# Reshaping a nanobody against the resolvase RusA

A tryptophan on a helix is the landmark of this site on RusA, a prophage-encoded Holliday junction resolvase from Halanaerobium. Beside the helix lie several strands and an acidic loop.

Target sequence: MEKFGFVVAGRPVPAQRMTQKSKWTKRARKSLQYQRDIAWLWKKASKGKKLKGDLKLSCEFYFNDKRHGDLSNLVKAVEDGLQYANAFDNDKQIKRYGKTGIFFDDEPRVVIRIEEI

Starting nanobody: QVQLVESGGGLVQAEGSLRLSCLVSGDAFEIAILGWYRQAPGKQREFVARIDGLGITKYADSVRGRFTISKDNSKKTLYLQMGSLQPEDTAVYYCRLADAYTYWGQGTQVTVSS

Here is the predicted structure of the unmutated complex.
């Protein structure tokens, strides 16, 4: 029964739809870099472990103002980053979400927890 | 549970230097957001510097170029090297760790005399 948690500093960045044209925008590059940061921190936290079973994912997104993206696109960015890191084989393994939402305080960040259930 | 213990504060002359340390107990040190804040008498606590799990740093404008944040993951210790100190840097300095929760140290006094 594996469980891991980590935090990604900075304003959460939602996933962007990638088309041939849009992938070169600053917004698209920022989104991809954010997912790379998630992947790197996962590898540090998990020592590169791959989760095999059914999974529960929690994503607490913290913003310091009311300007934020949609929750679904924010969760998608975390899932894509974890997928890029090979945290799991397929995002269909995610069967439940734990504490997940948009919150407000003075430190923009996302707190990510993932565990086998 | 996480505990943070600051040390290294004291009295120093203007233009002097000081290094603060924060020893962290707990498992999240390497990947957490770690930072320094300060509070002068009669003022609100303010951000000084932070370092994240990627090693990326950020500084308040008032300290950029004079202060350096760093950490030693093996010793679970966060540092703040303070140079070119001025009387307005006088404050209690607090260590902060942010992961699922925010944890604060009890603070260490820095006093800069003119």

All structures and binding effects described here were computed, and none was measured. Residues are numbered sequentially along each chain, without an antibody numbering scheme.

In the starting model, the binder's CDR1 placed I31 against the target's F6, I33 against V7, A9, E107 and R109, and E30 in a salt bridge with K44. From CDR2, L54 rested on the target's helix at D37, W40 and L41, while D52 met A9. The binder's R50 formed a salt bridge with the target's E107, and its R96 with both D106 and E107. Each trial made swaps in the best binder so far, the incumbent.

## Trial 1

In the I31→S + L54→M + R96→H + T102→Q variant, predicted recognition of the target was poorer than in the starting incumbent. The variant could not be placed reliably, so its contacts were unknown. Serine offered less hydrophobic surface to the target's F6, methionine changed the shape facing W40, and mostly neutral histidine was a doubtful partner for D106 and E107. Any of these could have mattered.

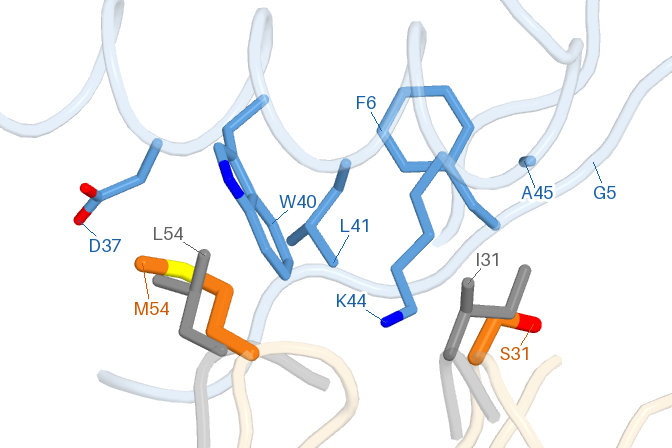
Binder swaps L54→M and I31→S near the target's F6, W40 and L41, with old side chains gray, new ones orange and target residues blue. These views use one predicted model apiece and draw its polar contacts as dashes; the discussion ignores those that don't recur across predictions.

## Trial 2

The computed binding outcome for G53→A + A100→G, relative to the incumbent, was a loss. Both original residues had only grazed the target, G53 at W40 and L41, and A100 at V111 and R113. No dependable model emerged, and such faint contacts did not explain the result.

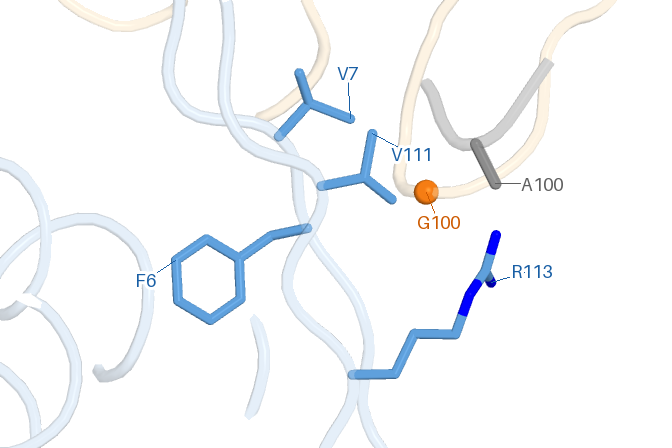
Binder swap A100→G near the target's V111 and R113.

## Trial 3

Carrying I31→Y + L54→I + A100→Y, the binder was expected to attach much less firmly. Its position on the target was unresolved. Tyrosines beside the target's F6 and V111 may have caused crowding, or isoleucine's earlier branch may have fitted the helix less well than leucine.

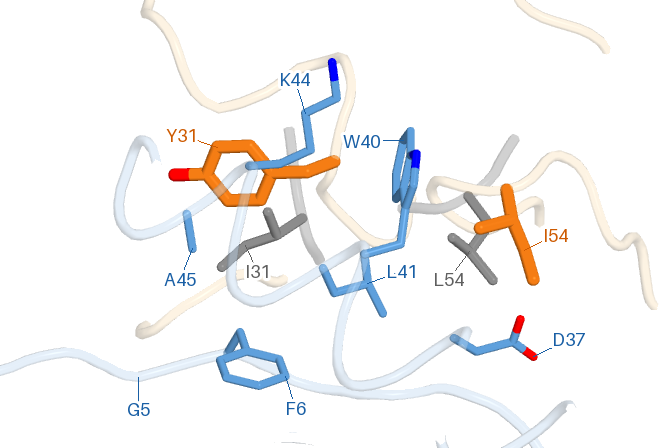
Binder swaps I31→Y and L54→I near the target's F6, W40 and L41.

## Trial 4

With I31→F + A98→V + Y101→R, predicted recognition was greatly improved over the incumbent. Where I31 had met only the target's F6, F31 also reached K44 and A45, and its backbone hydrogen-bonded to that of V7. In CDR3, A98 had skimmed the target's V7, whereas V98 settled against E107 and R109. Position 101 made no lasting contact either way, and the binder's E30 stopped leaning on K44.

The phenylalanine plausibly spanned the gap between strand and helix, while valine covered the carbon stems of charged side chains. Their shares could not be separated, and all three swaps were carried forward.

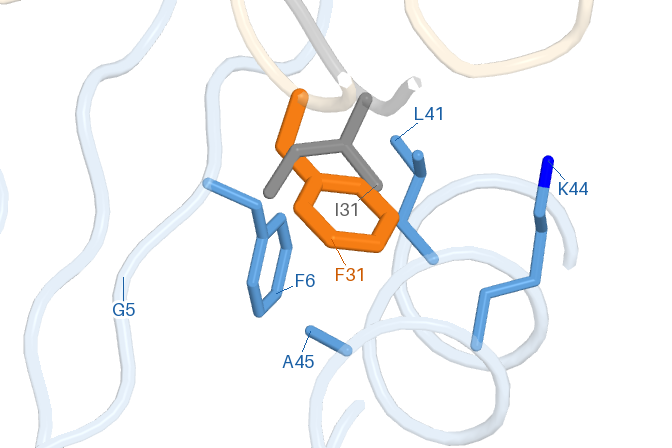
Binder swap I31→F among the target's F6, K44 and A45.

## Trial 5

Against the new incumbent, the modelled outcome for F31→L + I33→A + A100→E was a large loss. No trustworthy arrangement was found. The swaps removed the ring beside the target's F6, trimmed the side chain covering V7 and A9, and put an acid near E60. Lost hydrophobic contact and charge repulsion were both plausible causes.

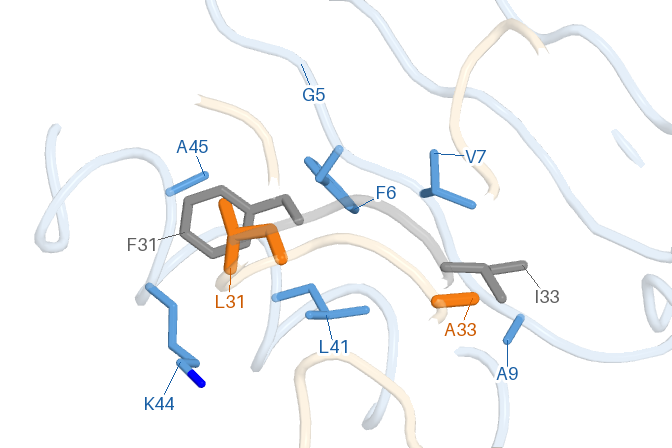
Binder swaps F31→L and I33→A near the target's F6, V7 and A9.

## Trial 6

Bearing F31→V + A100→W, the binder was predicted to hold on far less firmly. V31 still touched the target's F6, K44 and A45 and added L41, but the backbone bond to V7 disappeared. W100 lay against the target's V111, and the binder's E30 regained its packing with K44. Meanwhile, V98 left the target's E107 and D99 lost a backbone hydrogen bond to R109. The new contacts apparently did not repay the lost ones.

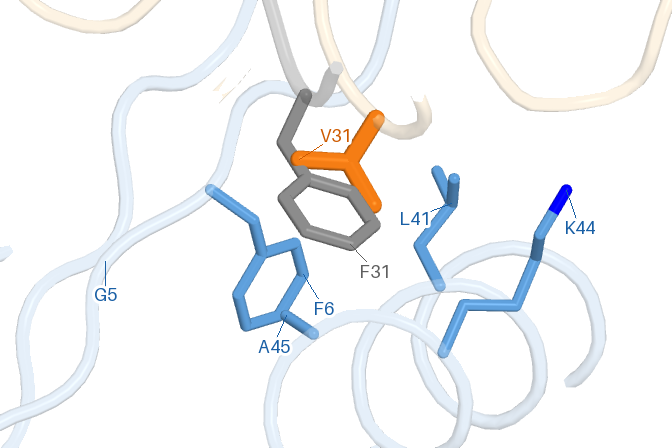
Binder swap F31→V among the target's F6, L41, K44 and A45.

## Trial 7

In the I33→L + K58→R variant, computed recognition was improved over the incumbent. L33 met the same target residues as isoleucine had (V7, A9, E107 and R109), and position 58 stayed without a steady partner. The binder's D52, L54 and V98 actually gave up packing with the target's A9, D37 and E107, respectively. The contacts did not account for the gain, but both swaps were kept.

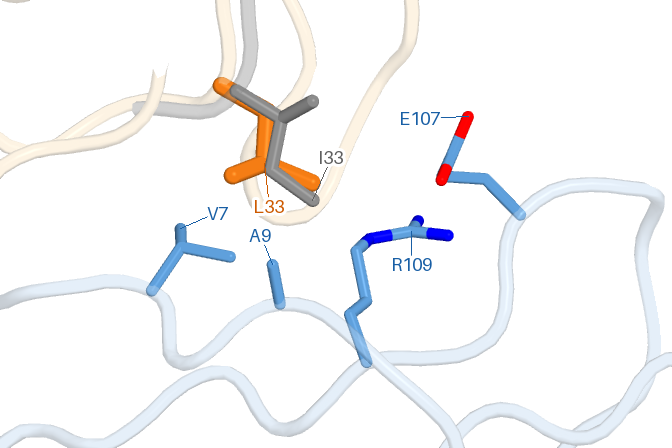
Binder swap I33→L beside the target's V7, A9, E107 and R109.

## Trial 8

The predicted outcome for L33→I + V98→A, compared with the incumbent, was a large loss. The complex could not be modelled with confidence. Both swaps restored starting residues. Because I33 had served well alongside F31 in trial 4, suspicion fell more on shortening V98, which had rested against the target's R109, though that swap was not tested alone.

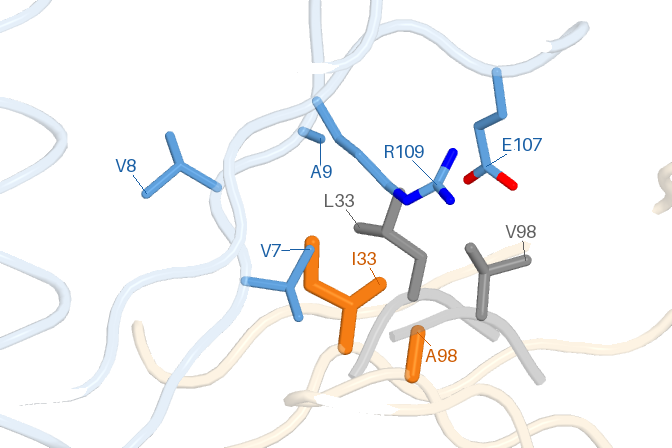
Binder swaps L33→I and V98→A near the target's V7, E107 and R109.

## Trial 9

With D52→H + G53→Y + D99→E, the binder was expected to attach much less firmly. In the incumbent, D52 had brushed the target's A9, and the backbones of G53 and D99 had hydrogen-bonded to the target's K44 and R109. The variant had no reliable placement. Two new rings in CDR2 may have been too bulky so close to the target.

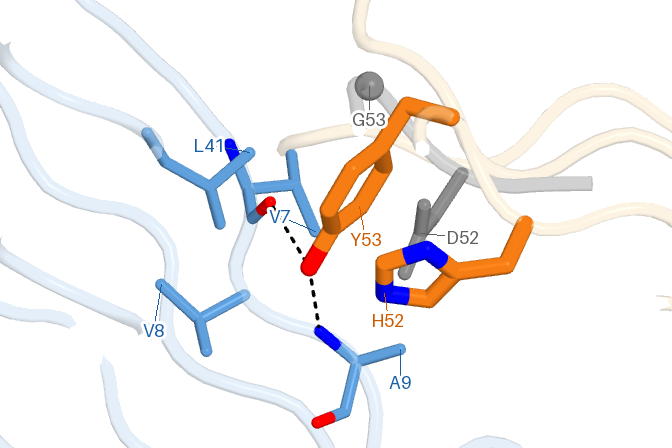
Binder swaps G53→Y and D52→H near the target's A9 and L41.

## Trial 10

For F31→Y + A100→P, predicted recognition was far poorer than in the incumbent, and the binding geometry was uncertain. Tyrosine added a hydroxyl to the ring lodged among the target's F6, K44 and A45, where it may have lacked room or a partner. Proline stiffened the backbone and removed its NH at a position that had hydrogen-bonded to the target's Y62.

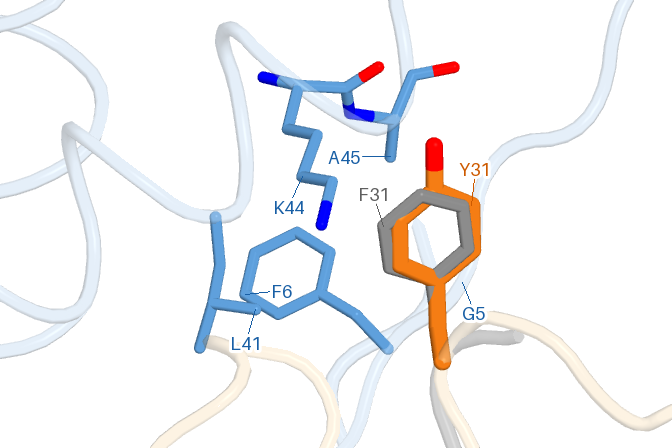
Binder swap F31→Y near the target's F6, K44 and A45, with the variant laid onto the earlier design's pose.

## Trial 11

The computed outcome for A28→N + L33→I + G53→A + D99→Y, relative to the incumbent, was a gain. Y99 kept the backbone bond that aspartate had made to the target's R109. It also lay against F6, V7 and V111 and hydrogen-bonded to the backbone of G5 and F6. Tyrosine seemed well suited here, offering a ring to nonpolar side chains and a hydroxyl to exposed backbone.

A53 traded glycine's backbone bond to the target's K44 for contact with L41. I33 kept leucine's partners, and N28 stayed clear of the interface. The binder's E30 formed a salt bridge with the target's K44, while D52 and L54 returned to A9 and D37. No swap could claim sole credit, and all four were carried forward.

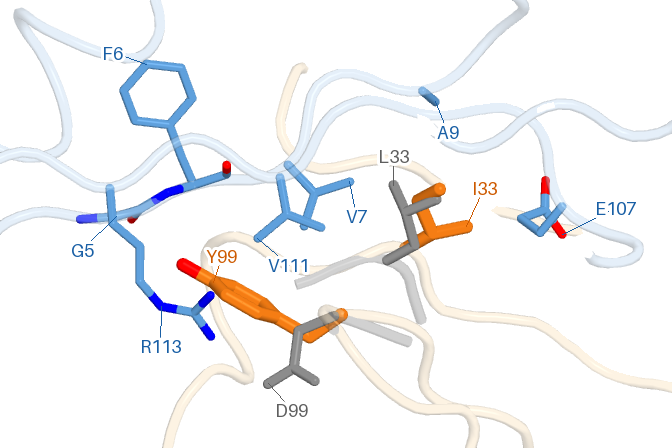
Binder swaps D99→Y and L33→I near the target's G5, F6, V7, A9 and V111.

## Trial 12

Carrying L54→V + Y99→V, the binder was predicted to attach far less firmly than the incumbent. V54 kept the target's W40 and L41 but fell short of D37. V99 retained V7 and the backbone bond to R109, losing G5, F6 and V111. The binder's E30 and A53 also parted from the target's K44 and L41. Hydrophobic character without reach seemed insufficient.

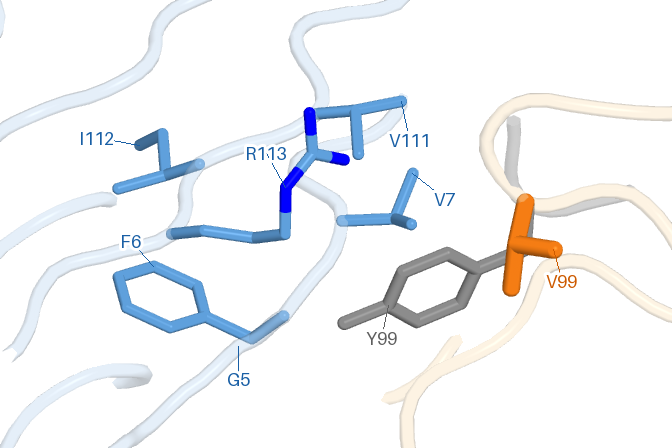
Binder swap Y99→V near the target's F6, V7 and V111.

## Trial 13

In the F31→Y + I33→L + R96→N + Y99→I variant, modelled recognition was far poorer than in the incumbent. No credible complex emerged. Neutral asparagine could not replace arginine's salt bridges to the target's D106 and E107, and isoleucine lacked the ring and hydroxyl of Y99. Tyrosine at binder position 31 again accompanied a steep decline, though always in company with other swaps.

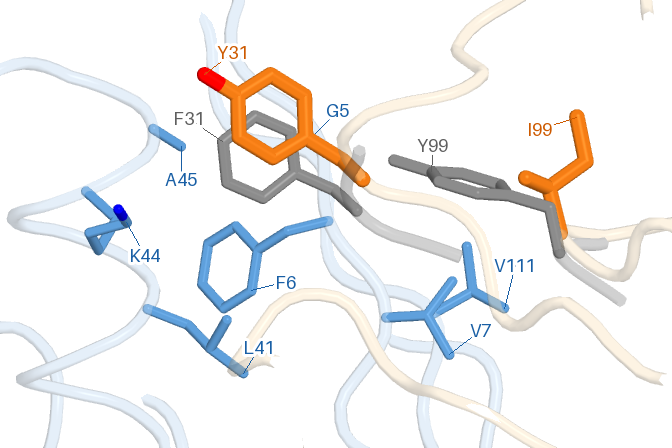
Binder swaps F31→Y and Y99→I near the target's F6, V7, K44 and V111.

## Trial 14

The predicted outcome for F31→H + L54→S + Y99→S, set against the incumbent, was a large loss. H31 kept the target's F6 and A45 and the backbone bond to V7, but lost K44. S54 only skimmed W40 and L41, and S99 retained just its backbone bond to R109. The binder's A53 exchanged contact with the target's L41 for a backbone bond to K44, while E30 lost its salt bridge and A100 its bond to R109. Smaller, more polar side chains probably left too much nonpolar surface uncovered.

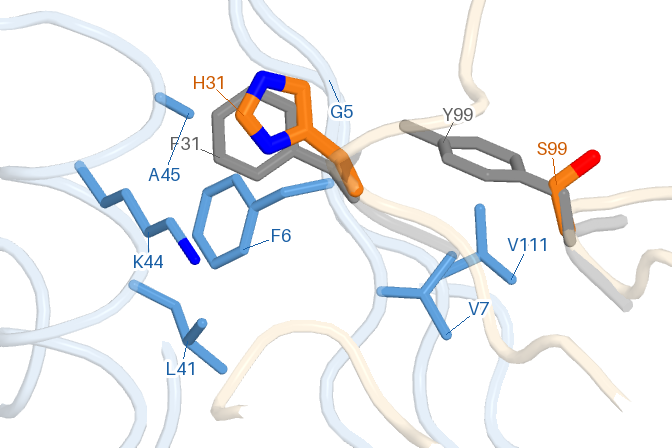
Binder swaps F31→H and Y99→S near the target's F6, V7, A45 and V111.

## Trial 15

With E30→Q + I33→T + R50→K + D52→N, the binder was expected to hold the target much less firmly. Neutral Q30 lost the salt bridge to the target's K44, and T33 merely grazed A9 and E107 where isoleucine had fitted closely. A53 also left the target's L41. Since K50 preserved the bridge to E107 and N52 still met A9, binder positions 30 and 33 were the likelier causes.

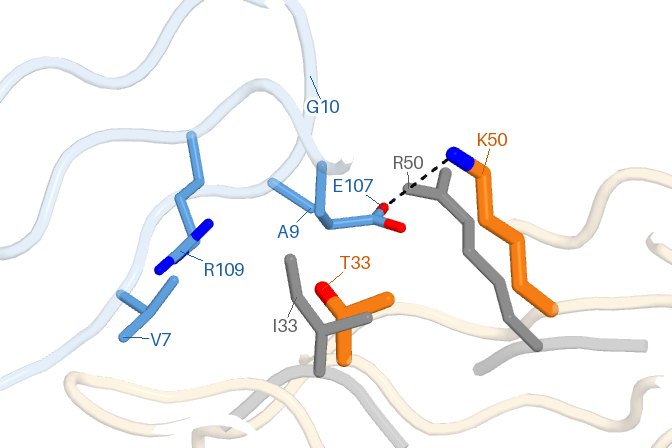
Binder swaps I33→T and R50→K near the target's V7, A9 and E107.

## Trial 16

For Y99→A + A100→M, computed recognition was far poorer than in the incumbent. A99 hardly reached the target's V7 and V111. M100 took up contact with G5, F6, V111 and R113, but without alanine's backbone bonds to Y62 and R109. The binder's F31 lost the target's F6 and its bond to V7, and E30 lost its salt bridge. Covering tyrosine's patch from the neighboring position seemed to unsettle CDR1 as well.

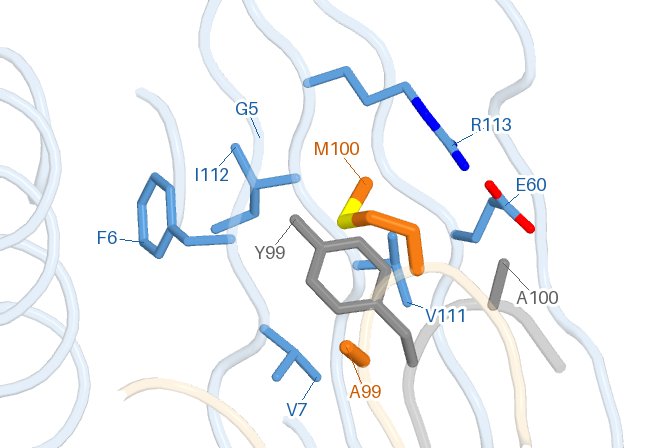
Binder swaps A100→M and Y99→A near the target's G5, F6, V111 and R113.

## Trial 17

The modelled outcome for D52→S + R96→T + Y99→R, relative to the incumbent, was a loss. S52 only brushed the target's A9, and T96 gave up the salt bridges to D106 and E107. Of tyrosine's contacts, R99 kept just V7 and the backbone bond to R109, while V98 slipped off the target's E107. The contacts left it unclear why the decline was milder than with other replacements of Y99.

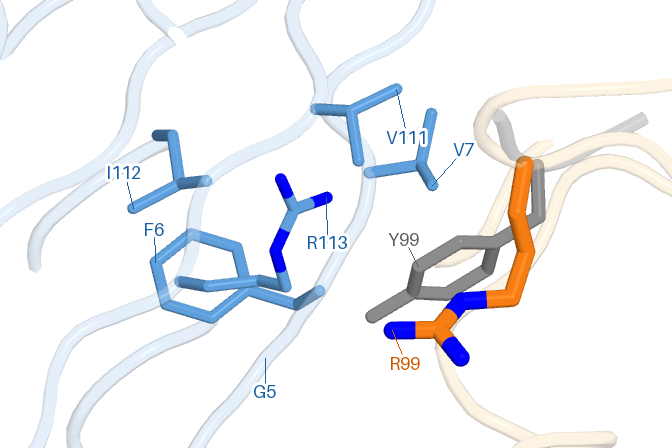
Binder swap Y99→R near the target's F6, V7 and V111.

## Trial 18

Bearing E30→I + F31→K + D52→S + Y99→I, the binder was predicted to attach far less firmly. I30 could not pair with the target's K44, and K31 only grazed G5 and V7, perhaps repelled by that same lysine. S52 and A53 drew back from the target's A9 and L41. I99 kept V7 and the backbone bond to R109, but neither replacement for an aromatic residue lay against F6.

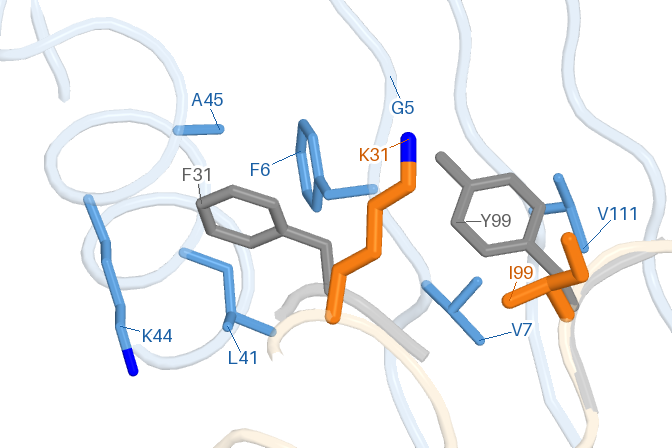
Binder swaps Y99→I and F31→K near the target's F6, V7 and K44.

## What the target wants

The best design came from trial 11, with a confidently modelled interface and predicted binding far better than the start. It carried A28→N + I31→F + G53→A + K58→R + A98→V + D99→Y + Y101→R, with position 33 back at isoleucine.

Final nanobody: QVQLVESGGGLVQAEGSLRLSCLVSGDNFEFAILGWYRQAPGKQREFVARIDALGITRYADSVRGRFTISKDNSKKTLYLQMGSLQPEDTAVYYCRLVYARTYWGQGTQVTVSS

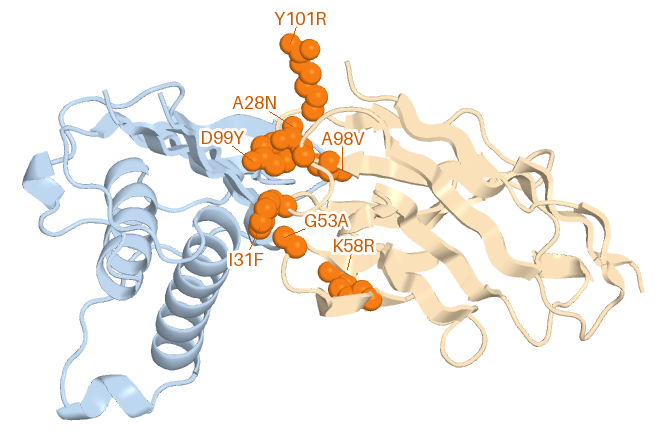
The whole final complex, with the target pale blue, the binder pale orange and the side chains that differ from the start as orange spheres.

The predictions favored two aromatic binder residues around the target's F6: phenylalanine at 31, reaching toward the helix, and tyrosine at 99, covering V7 and V111 while bonding to exposed backbone. They also favored isoleucine or leucine at 33 over the target's V7 and A9, leucine at 54 against W40 and L41, and valine at 98 against R109. Complementary charges completed the modelled interface, with binder E30 facing the target's K44, and R50 and R96 facing the acidic loop at D106 and E107.

Since swaps always came in groups, the cautions rest on inference. The predictions disfavored designs that replaced either aromatic residue, even with tyrosine at 31, that shrank 33, 54 or 98, or that neutralized 30 or 96. They favored keeping the binder's CDR2 compact at 53 and leaving alanine at 100, whose backbone bonded to the target's Y62 and R109.